The target is bacterial adenosine kinase.

Target sequence: MRILVFGSLAYDRIMSFPGRFSDHILPDKLHVLSVCFVLEGLQEKFGGTAGNIAYSLSLLGDSPTIVSSVGKDFEPYAAWLAKHGLTMQGIRRVPDDFTAGAYITTDQADNQITAFNPGAMRTPAGFAPDGLDPARTLGIVAPGCLSDMKHYSARFKELGIPFFFDPGQNITAFSGEELQEMLTGADYLITNDYELELILKATGLGKEMLLHRVGTLITTLGEKGCLINEKGQETAVPAARVAKVADPTGAGDSFRAGLMRGIAQGRPLPVAARMGAVCAAYCVEQHGTQEHAFTQEAFWARYEENFGKPE

Starting minibinder: SERDRILRIPEVIARFYRDIVDDGMIVVANLKDEDGDRLEIIINLRTNKAYAFHRGDFYVFEL

Predicted complex (target, then binder):
Amino acid sequence: MRILVFGSLAYDRIMSFPGRFSDHILPDKLHVLSVCFVLEGLQEKFGGTAGNIAYSLSLLGDSPTIVSSVGKDFEPYAAWLAKHGLTMQGIRRVPDDFTAGAYITTDQADNQITAFNPGAMRTPAGFAPDGLDPARTLGIVAPGCLSDMKHYSARFKELGIPFFFDPGQNITAFSGEELQEMLTGADYLITNDYELELILKATGLGKEMLLHRVGTLITTLGEKGCLINEKGQETAVPAARVAKVADPTGAGDSFRAGLMRGIAQGRPLPVAARMGAVCAAYCVEQHGTQEHAFTQEAFWARYEENFGKPE
Amino acid sequence: SERDRILRIPEVIARFYRDIVDDGMIVVANLKDEDGDRLEIIINLRTNKAYAFHRGDFYVFEL
Repeated sequence: MRILVFGSLAYDRIMSFPGRFSDHILPDKLHVLSVCFVLEGLQEKFGGTAGNIAYSLSLLGDSPTIVSSVGKDFEPYAAWLAKHGLTMQGIRRVPDDFTAGAYITTDQADNQITAFNPGAMRTPAGFAPDGLDPARTLGIVAPGCLSDMKHYSARFKELGIPFFFDPGQNITAFSGEELQEMLTGADYLITNDYELELILKATGLGKEMLLHRVGTLITTLGEKGCLINEKGQETAVPAARVAKVADPTGAGDSFRAGLMRGIAQGRPLPVAARMGAVCAAYCVEQHGTQEHAFTQEAFWARYEENFGKPE
Repeated sequence: SERDRILRIPEVIARFYRDIVDDGMIVVANLKDEDGDRLEIIINLRTNKAYAFHRGDFYVFEL
């Protein structure tokens, strides 16, 4: 089973503001917009939804094809991908652009503002799935180039390639009609509860009509786990236990990786979701989205400790 | 009103980031109010729309 991961590859640039945003950004006093904040520390980490999903898949022993666009500054990330057995095959280099960047600023009260600069992600990846066997391919359309999200959701349906529709923050970038078109016929729609509400409002669909348009709805609920809804039959899957949450960033992407790995292995959907829960647990215990690691032995031991033997 | 108070936050953030970042940017703010309750905001600078979630309520703003 071949996994295609369409989405973003980005550098996460993480900075600290040595104060509280509320002390410096007062609605009644912010008449001047050109304020420069002195920030402390700068960490650069590998990120982007497709990168995060592919990284966790590599830990699970998979070698997905990443479908994305990157800029002239991508060589450090390319070396990281190669270290984990991930190829550049589906990744387009855009020589005149920089790789997408997330500029993440956290204040002393743990408030966070993230600005995302798309850069090369504006350019379509150009990967053609046409030669792939639909019976042996599983895709995901995650947040990335907007035209590509439309293109790949349509193309996977045309080719009969089963796929996840995972629109994330890009829900707000599409009309209700565009969202309805992209999600209709997807084998899986995966959202958190907030994103689901955004989709229902943007499309004007009721939840029952949405369930008729997709194969399976998977709603993530953070520490409460997830809900799997197959044509009105709902199954709850609890979260895996976490000793300490260091950083919840990337938990959703790690969940998607474990879920997709289980589905690609032909496991029952609740088992695949539990694999996602275990991946997410490892991810949240580290700062960053690609900083966790595990052996196959440790992974399955943790699965069994939380959920019993896989069925 | 509570809606008007919440609207001021994405207005300020959007004004600040619109002068700094490129066309098509999305800004996400994960904030806590004075009671410690989460306030999550998404700002689409291309469409000039903001979305806020606070205490179980959902808000949509035109900026």

All structures and effects described here are computed predictions that have not been checked by measurement.

## Mutant 1

Ile13Asn/Tyr17Gln/Asp22Phe is predicted to be strongly deleterious relative to the starting design, which remains the incumbent. On the binder's helix, Tyr17 originally rests against target Ile113 and Ala115, and Ile13 grazes target Ile113. Binder Asp22, in a loop, lies at the edge of target Asn117 and Arg122. The mutant cannot be placed reliably, possibly because two polar amides suit the nonpolar patch poorly, although no swap is isolated.

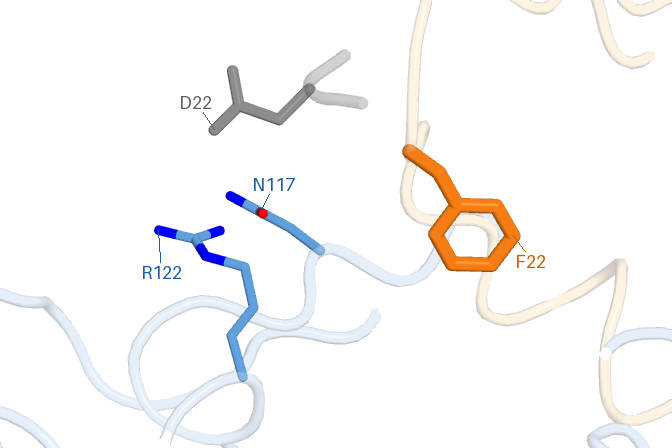
Asp22Phe overlaid on the earlier pose, with the old side chain gray, the new one orange, and target Asn117 and Arg122 blue. These views use one predicted model apiece and draw its polar contacts as dashes; a bond that most other predictions lack is treated as absent in the text.

## Mutant 2

The calculation disfavors Arg8Met/Val28Pro/Phe58Tyr. In the incumbent, helix residue Arg8 hydrogen-bonds to the backbone of target Pro27, Val28 in the first strand pairs its backbone with target Thr114, and Phe58 in the fourth strand meets target Tyr194, Leu198 and Lys201. Proline lacks an amide hydrogen and could disrupt the strand pairing, but the mutant's position is too uncertain to confirm this.

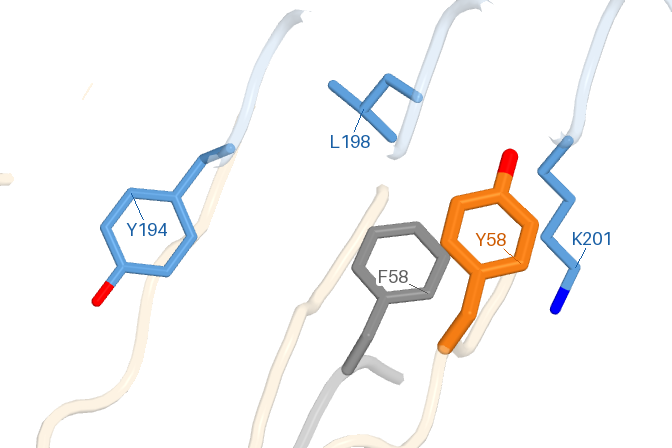
Phe58Tyr beside target Tyr194, Leu198 and Lys201.

## Mutant 3

Val12Tyr/Ile26Val is expected to reduce affinity. Binder Val12 nestles among target Ile25, Pro27 and Leu30, while binder Ile26 forms a backbone hydrogen bond with target Phe116. No dependable binding mode emerges after the swaps. Valine could keep that bond, so crowding by the larger tyrosine on the helix is a plausible, untested cause.

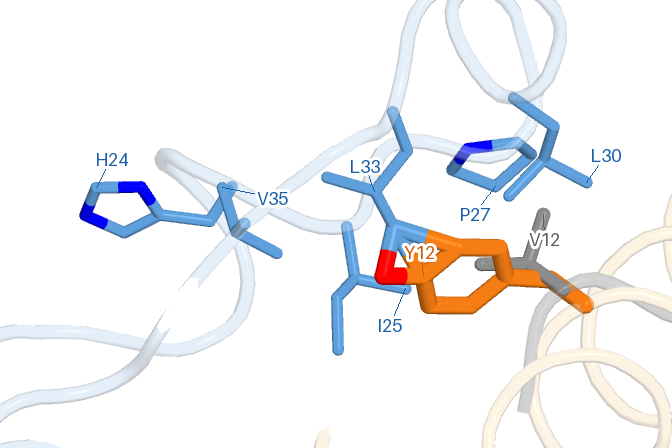
Val12Tyr among target residues including Ile25, Pro27, Leu30 and Leu33.

## Mutant 4

The single swap Phe16Glu is predicted to be deleterious. Phe16 projects from the binder's helix onto target Phe37, and with glutamate there the model finds no convincing arrangement. Trading an aromatic contact for a charge beside a nonpolar ring probably costs too much in this background.

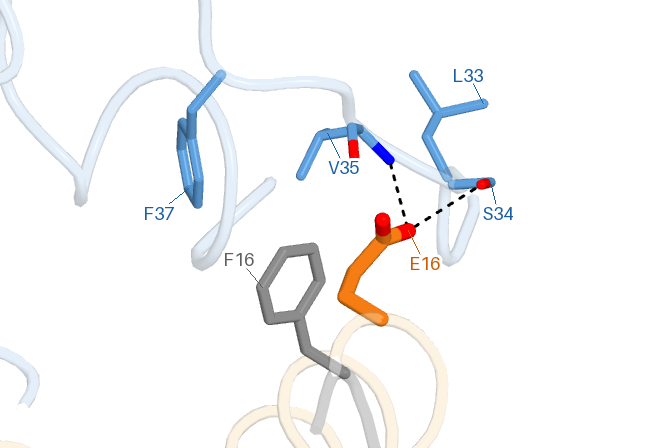
Phe16Glu near target Leu33, Ser34, Val35 and Phe37.

## Mutant 5

Val28Thr is expected to enhance affinity and becomes the incumbent. This first-strand residue keeps its backbone hydrogen bond to target Thr114 and adds a contact with target Gln169. Threonine has the branched shape that suits valine to a strand, and its hydroxyl may make it a better neighbor for the polar glutamine.

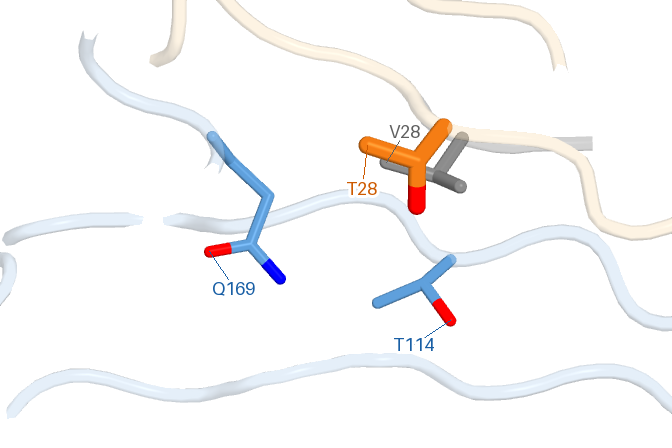
Val28Thr with target Thr114 and Gln169.

## Mutant 6

Glu40Asp/Arg46Glu is predicted to be about neutral and is not retained. In the binder's second strand, the shorter Asp40 keeps both the charge of Glu40 and its contact with target Tyr194. Loop residue Arg46 only brushes target Ala173, and Glu46 finds no lasting partner, so little is lost or gained.

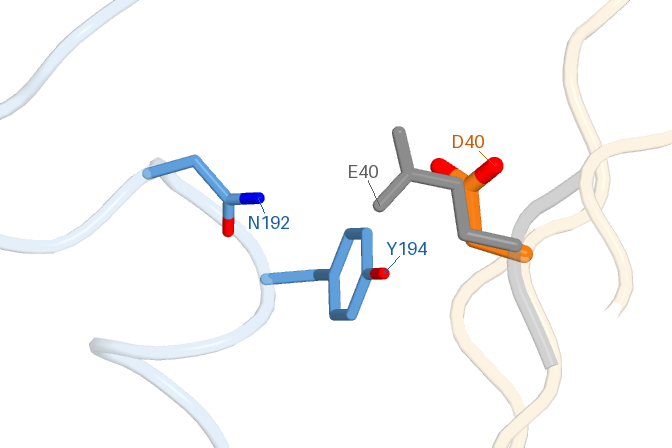
Glu40Asp beside target Asn192 and Tyr194.

## Mutant 7

Ile20Arg is disfavored by the calculation. Ile20, on the binder's helix, has no persistent contact with the target, whereas arginine just reaches target Val35. Binder Val12 also gains a contact with target Pro27. These small changes do not explain the decline.

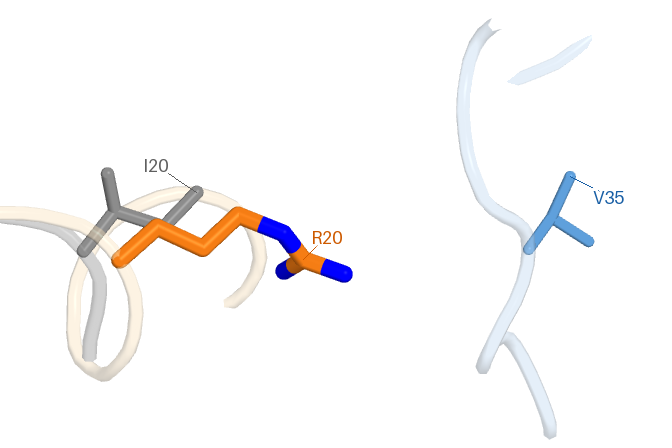
Ile20Arg near target Val35.

## Mutant 8

Arg8Tyr/Arg15Gln/Asp23Asn is expected to reduce affinity sharply. On the binder's helix, position 8 shifts from target Pro27 to Leu30, and position 15 has no stable partner in either form. Loop position 23 gives up a marginal contact with target Arg122. Farther away, binder Asn44 loses its hydrogen bond to the backbone of target Thr172, and binder Tyr51 leaves target Leu198. The penalty may therefore reflect a shift in how the whole binder sits.

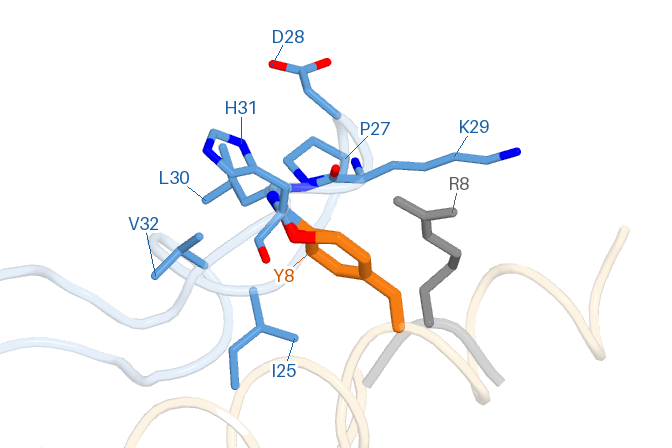
Arg8Tyr alongside target residues including Ile25, Pro27 and Leu30.

## Mutant 9

The calculation strongly disfavors Ile42Asn/Phe58Tyr/Val60Tyr. In the incumbent's sheet, Ile42 lies against target Thr172 and Tyr194, Phe58 covers target Tyr194, Leu198 and Lys201, and Val60 makes no consistent contact. The mutant has no well-defined placement. Losing nonpolar surface at position 42 is a reasonable explanation, though either new tyrosine could contribute.

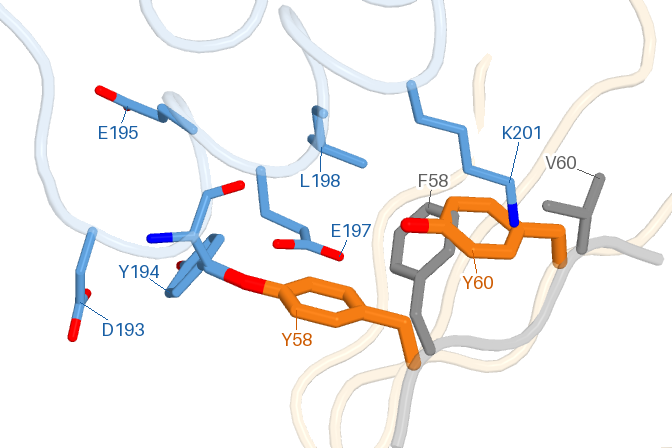
Phe58Tyr/Val60Tyr with target residues including Tyr194, Glu197, Leu198 and Lys201.

## Mutant 10

Ile41Val/Asn44Lys/Phe53Asp is predicted to be highly deleterious. In the binder's second strand, Ile41 skims target Tyr194 and Asn44 hydrogen-bonds to the backbone of target Thr172. Phe53, in the third strand, leans on target Tyr194 and Glu197. The new contacts cannot be trusted, but aspartate would put a negative charge near that glutamate, and lysine may be too long to preserve the hydrogen bond.

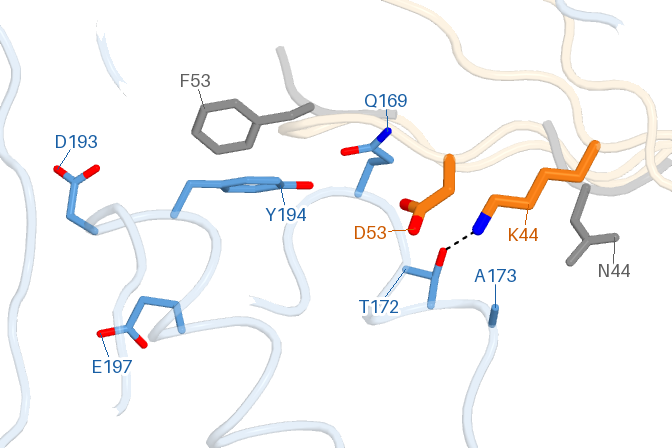
Asn44Lys/Phe53Asp facing target residues including Thr172, Asp193, Tyr194 and Glu197.

## Mutant 11

A large reduction in affinity is expected for Val27Thr/Leu31Pro/Phe58Gln. Val27 and Leu31, in the binder's first strand, contact target Ala115 and Asn111 respectively, while binder Phe58 sits against target Tyr194, Leu198 and Lys201. The model cannot settle on an orientation for the mutant. Proline may distort the pairing strand, and the other swaps make nonpolar contact sites more polar.

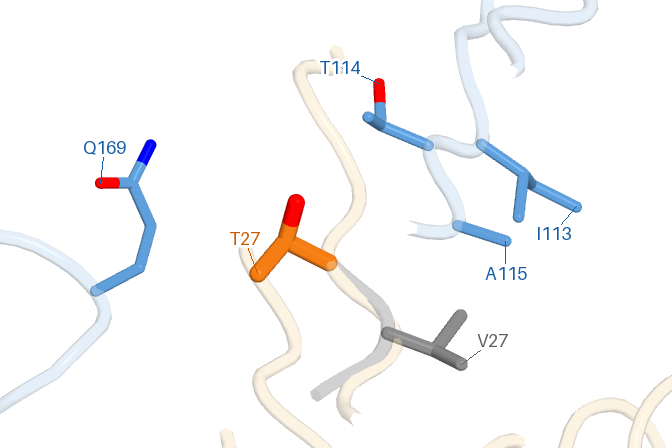
Val27Thr overlaid on the earlier pose, with target Ile113, Thr114, Ala115 and Gln169.

## Mutant 12

Ile13Leu/Tyr51Phe/Phe58Tyr is predicted to be deleterious. Binder Leu13 only grazes target Ile25 and Ile113, whereas isoleucine sits firmly on the latter. In the third strand, Phe51 keeps target Thr172 but loses target Leu198 and a backbone hydrogen bond to target Tyr194. Binder Tyr58 retains only target Lys201, and binder Asn44 loses its bond to target Thr172. A new salt bridge and hydrogen bond from binder Arg38 to target Asp110 apparently cannot offset the looser fit.

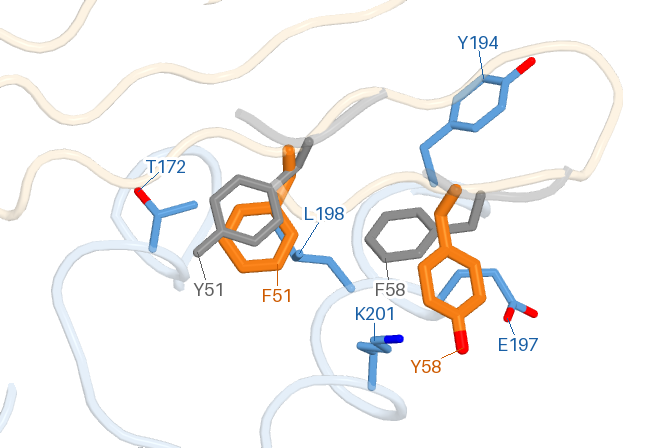
Tyr51Phe/Phe58Tyr with target Thr172, Tyr194, Glu197, Leu198 and Lys201.

## Mutant 13

Gly24Ala/Arg46Glu is favored by the calculation, and both loop swaps join Val28Thr in the incumbent. Ala24 lightly touches target Phe116 and Asn117, where glycine has no regular contact, and Glu46 exchanges a faint contact with target Ala173 for a salt bridge to target Arg122. Nearby, binder Val21 gains target Tyr103 and Ala115, and the backbone of binder Asp22 bonds to target Asn117. Because Glu46 forms no such bridge in mutant 6, the less flexible alanine may help to seat this region.

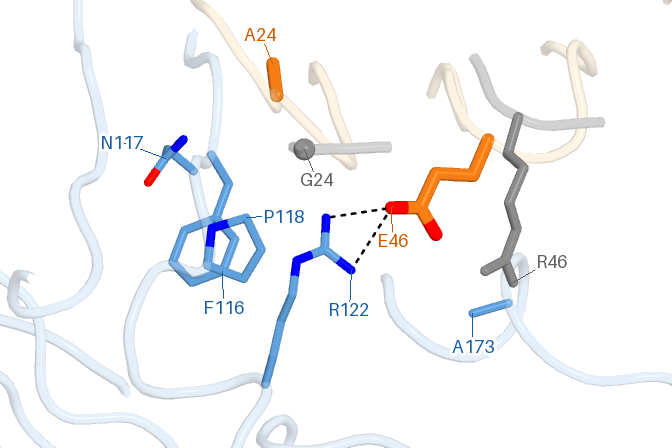
Gly24Ala/Arg46Glu with target Phe116, Asn117, Pro118, Arg122 and Ala173.

## Mutant 14

Ile13Tyr/Ile42Thr is expected to reduce affinity greatly. Binder Tyr13 keeps target Ile113 and trades target Ile25 for Phe21 and Thr105. Binder Thr42 keeps target Thr172, loses target Gln169 and hydrogen-bonds to target Tyr194. Despite some gains elsewhere, binder Tyr17 loses target Ile113, and binder Val21 loses target Tyr103 and Ala115. The bulky ring may displace the helix, although added polarity at position 42 could also matter.

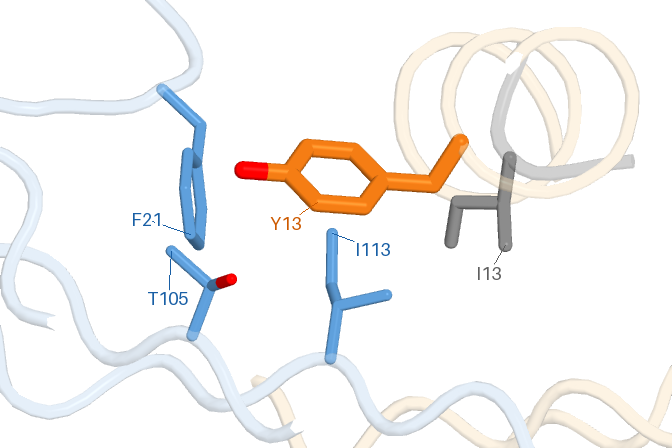
Ile13Tyr with target Phe21, Thr105 and Ile113, the old binder overlaid on the new pose.

## Mutant 15

Phe16Tyr/Tyr17Ala/Ile26Arg is predicted to be beneficial and becomes the incumbent. Binder Phe16 by now only skirts target Leu33 and Cys36, whereas Tyr16 engages target Phe37, Thr105 and Ile113 and hydrogen-bonds to the threonine. Binder Ala17 withdraws from target Ile113 and scarcely reaches target Ala115, perhaps making room for Tyr16. Binder Arg26 preserves the backbone bond to target Phe116 and the contact with target Gln169, while also lying along that phenylalanine and hydrogen-bonding to target Asn170. Together these gains seem to outweigh losses such as that between binder Val27 and target Ala115.

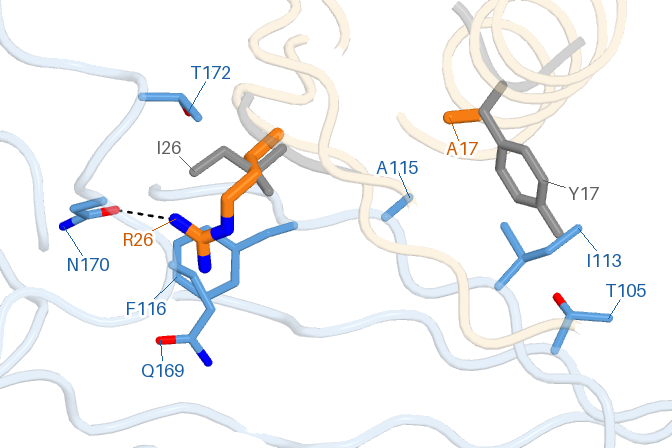
Tyr17Ala/Ile26Arg with target residues including Ile113, Ala115, Phe116, Gln169 and Asn170.

## Mutant 16

Tyr16Glu is heavily disfavored by the calculation. It removes the ring that spans target Phe37, Thr105 and Ile113, along with its hydrogen-bonding hydroxyl, and leaves the binder without a credible placement. As in mutant 4, glutamate by itself seems unable to replace an aromatic residue on this largely nonpolar surface.

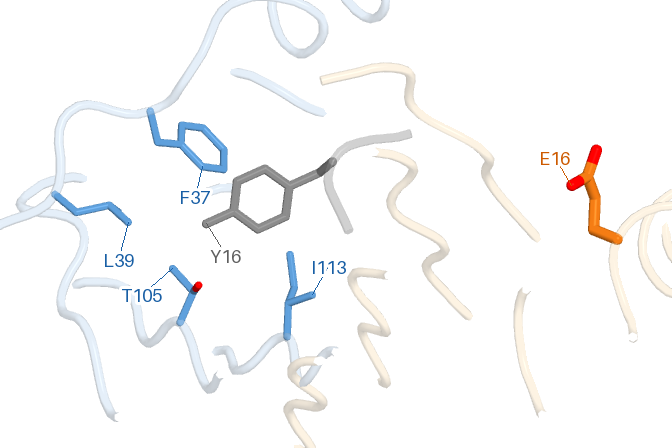
Tyr16Glu overlaid on the earlier pose, with target Phe37, Leu39, Thr105 and Ile113.

## Mutant 17

Tyr16Glu/Ile20Arg/Arg26Ile is expected to enhance affinity, and all three swaps are carried forward. Binder Glu16 leaves the tyrosine's site for target Cys36. Binder position 20, previously at the fringe of target Met15 and Thr105, now lays its arginine against target Phe37, which binder Ala17 and Val21 also reach. Restored Ile26 keeps the backbone bond to target Phe116 and the contact with target Gln169 but loses the bond to target Asn170, while binder Val27 regains target Ala115.

Glu16 and Arg20 are each disfavored when introduced alone, so context matters. Arginine may take over covering the target ring, with glutamate one helical turn away balancing its charge, but no mutant isolates this pair.

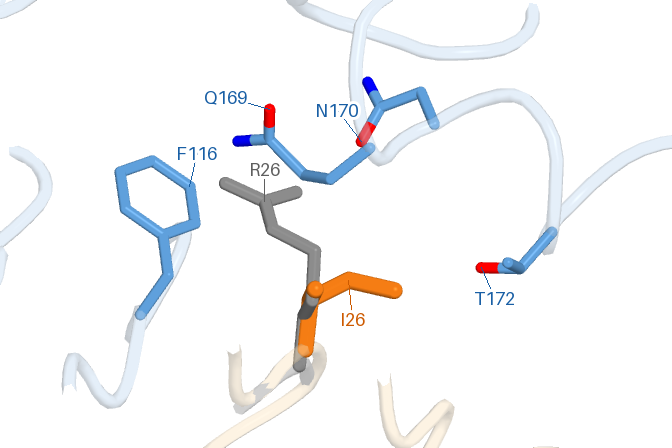
Arg26Ile with target Phe116, Gln169, Asn170 and Thr172.

## Final design and target preferences

Mutant 17 is the best design overall, strongly favored over the start and with a confidently modelled interface. Its net swaps are Phe16Glu/Tyr17Ala/Ile20Arg/Gly24Ala/Val28Thr/Arg46Glu.

Final sequence: SERDRILRIPEVIAREARDRVDDAMIVTANLKDEDGDRLEIIINLETNKAYAFHRGDFYVFEL

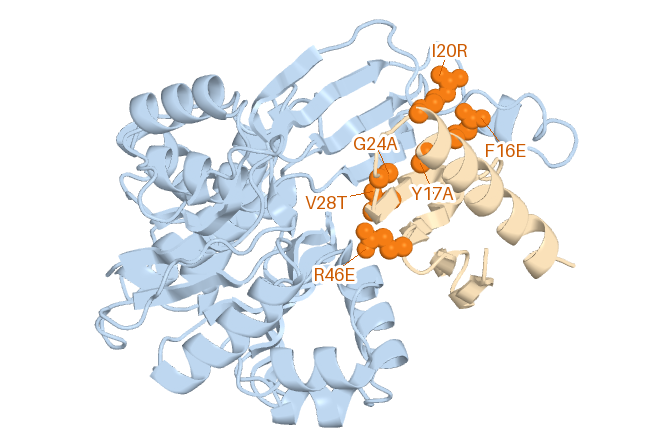
The final complex, with the target pale blue, the binder pale orange and side chains that differ from the start as orange spheres.

The predictions favor a binder whose first strand pairs with the backbone of target Gln112, Thr114 and Phe116 through positions 25, 26, 28 and 30. Threonine at 28, beside target Gln169, is the only swap favored on its own. On the binder's sheet, they favor retaining nonpolar Ile42 and aromatic Tyr51, Phe53 and Phe58 over the surface formed by target Thr172, Tyr194, Leu198 and Lys201, with binder Asn44 supplying a hydrogen bond.

Along the helix and following loop, the favored design keeps aliphatic side chains at 12, 13 and 21 and places alanine at 17 and 24. Target Phe37 appears to need cover, either from an aromatic residue at binder position 16 or from Arg20 accompanied by Glu16 and Ala17. An acidic residue at binder position 46 can pair with target Arg122, as seen alongside binder Ala24.

The calculation argues against introducing Glu16 or Arg20 alone. It also disfavors mutants with proline in the pairing strand, tyrosine at 12, 13 or 58, or polar replacements at 42, 53 or 58, though these warnings rest on combined swaps and are less certain for any one position.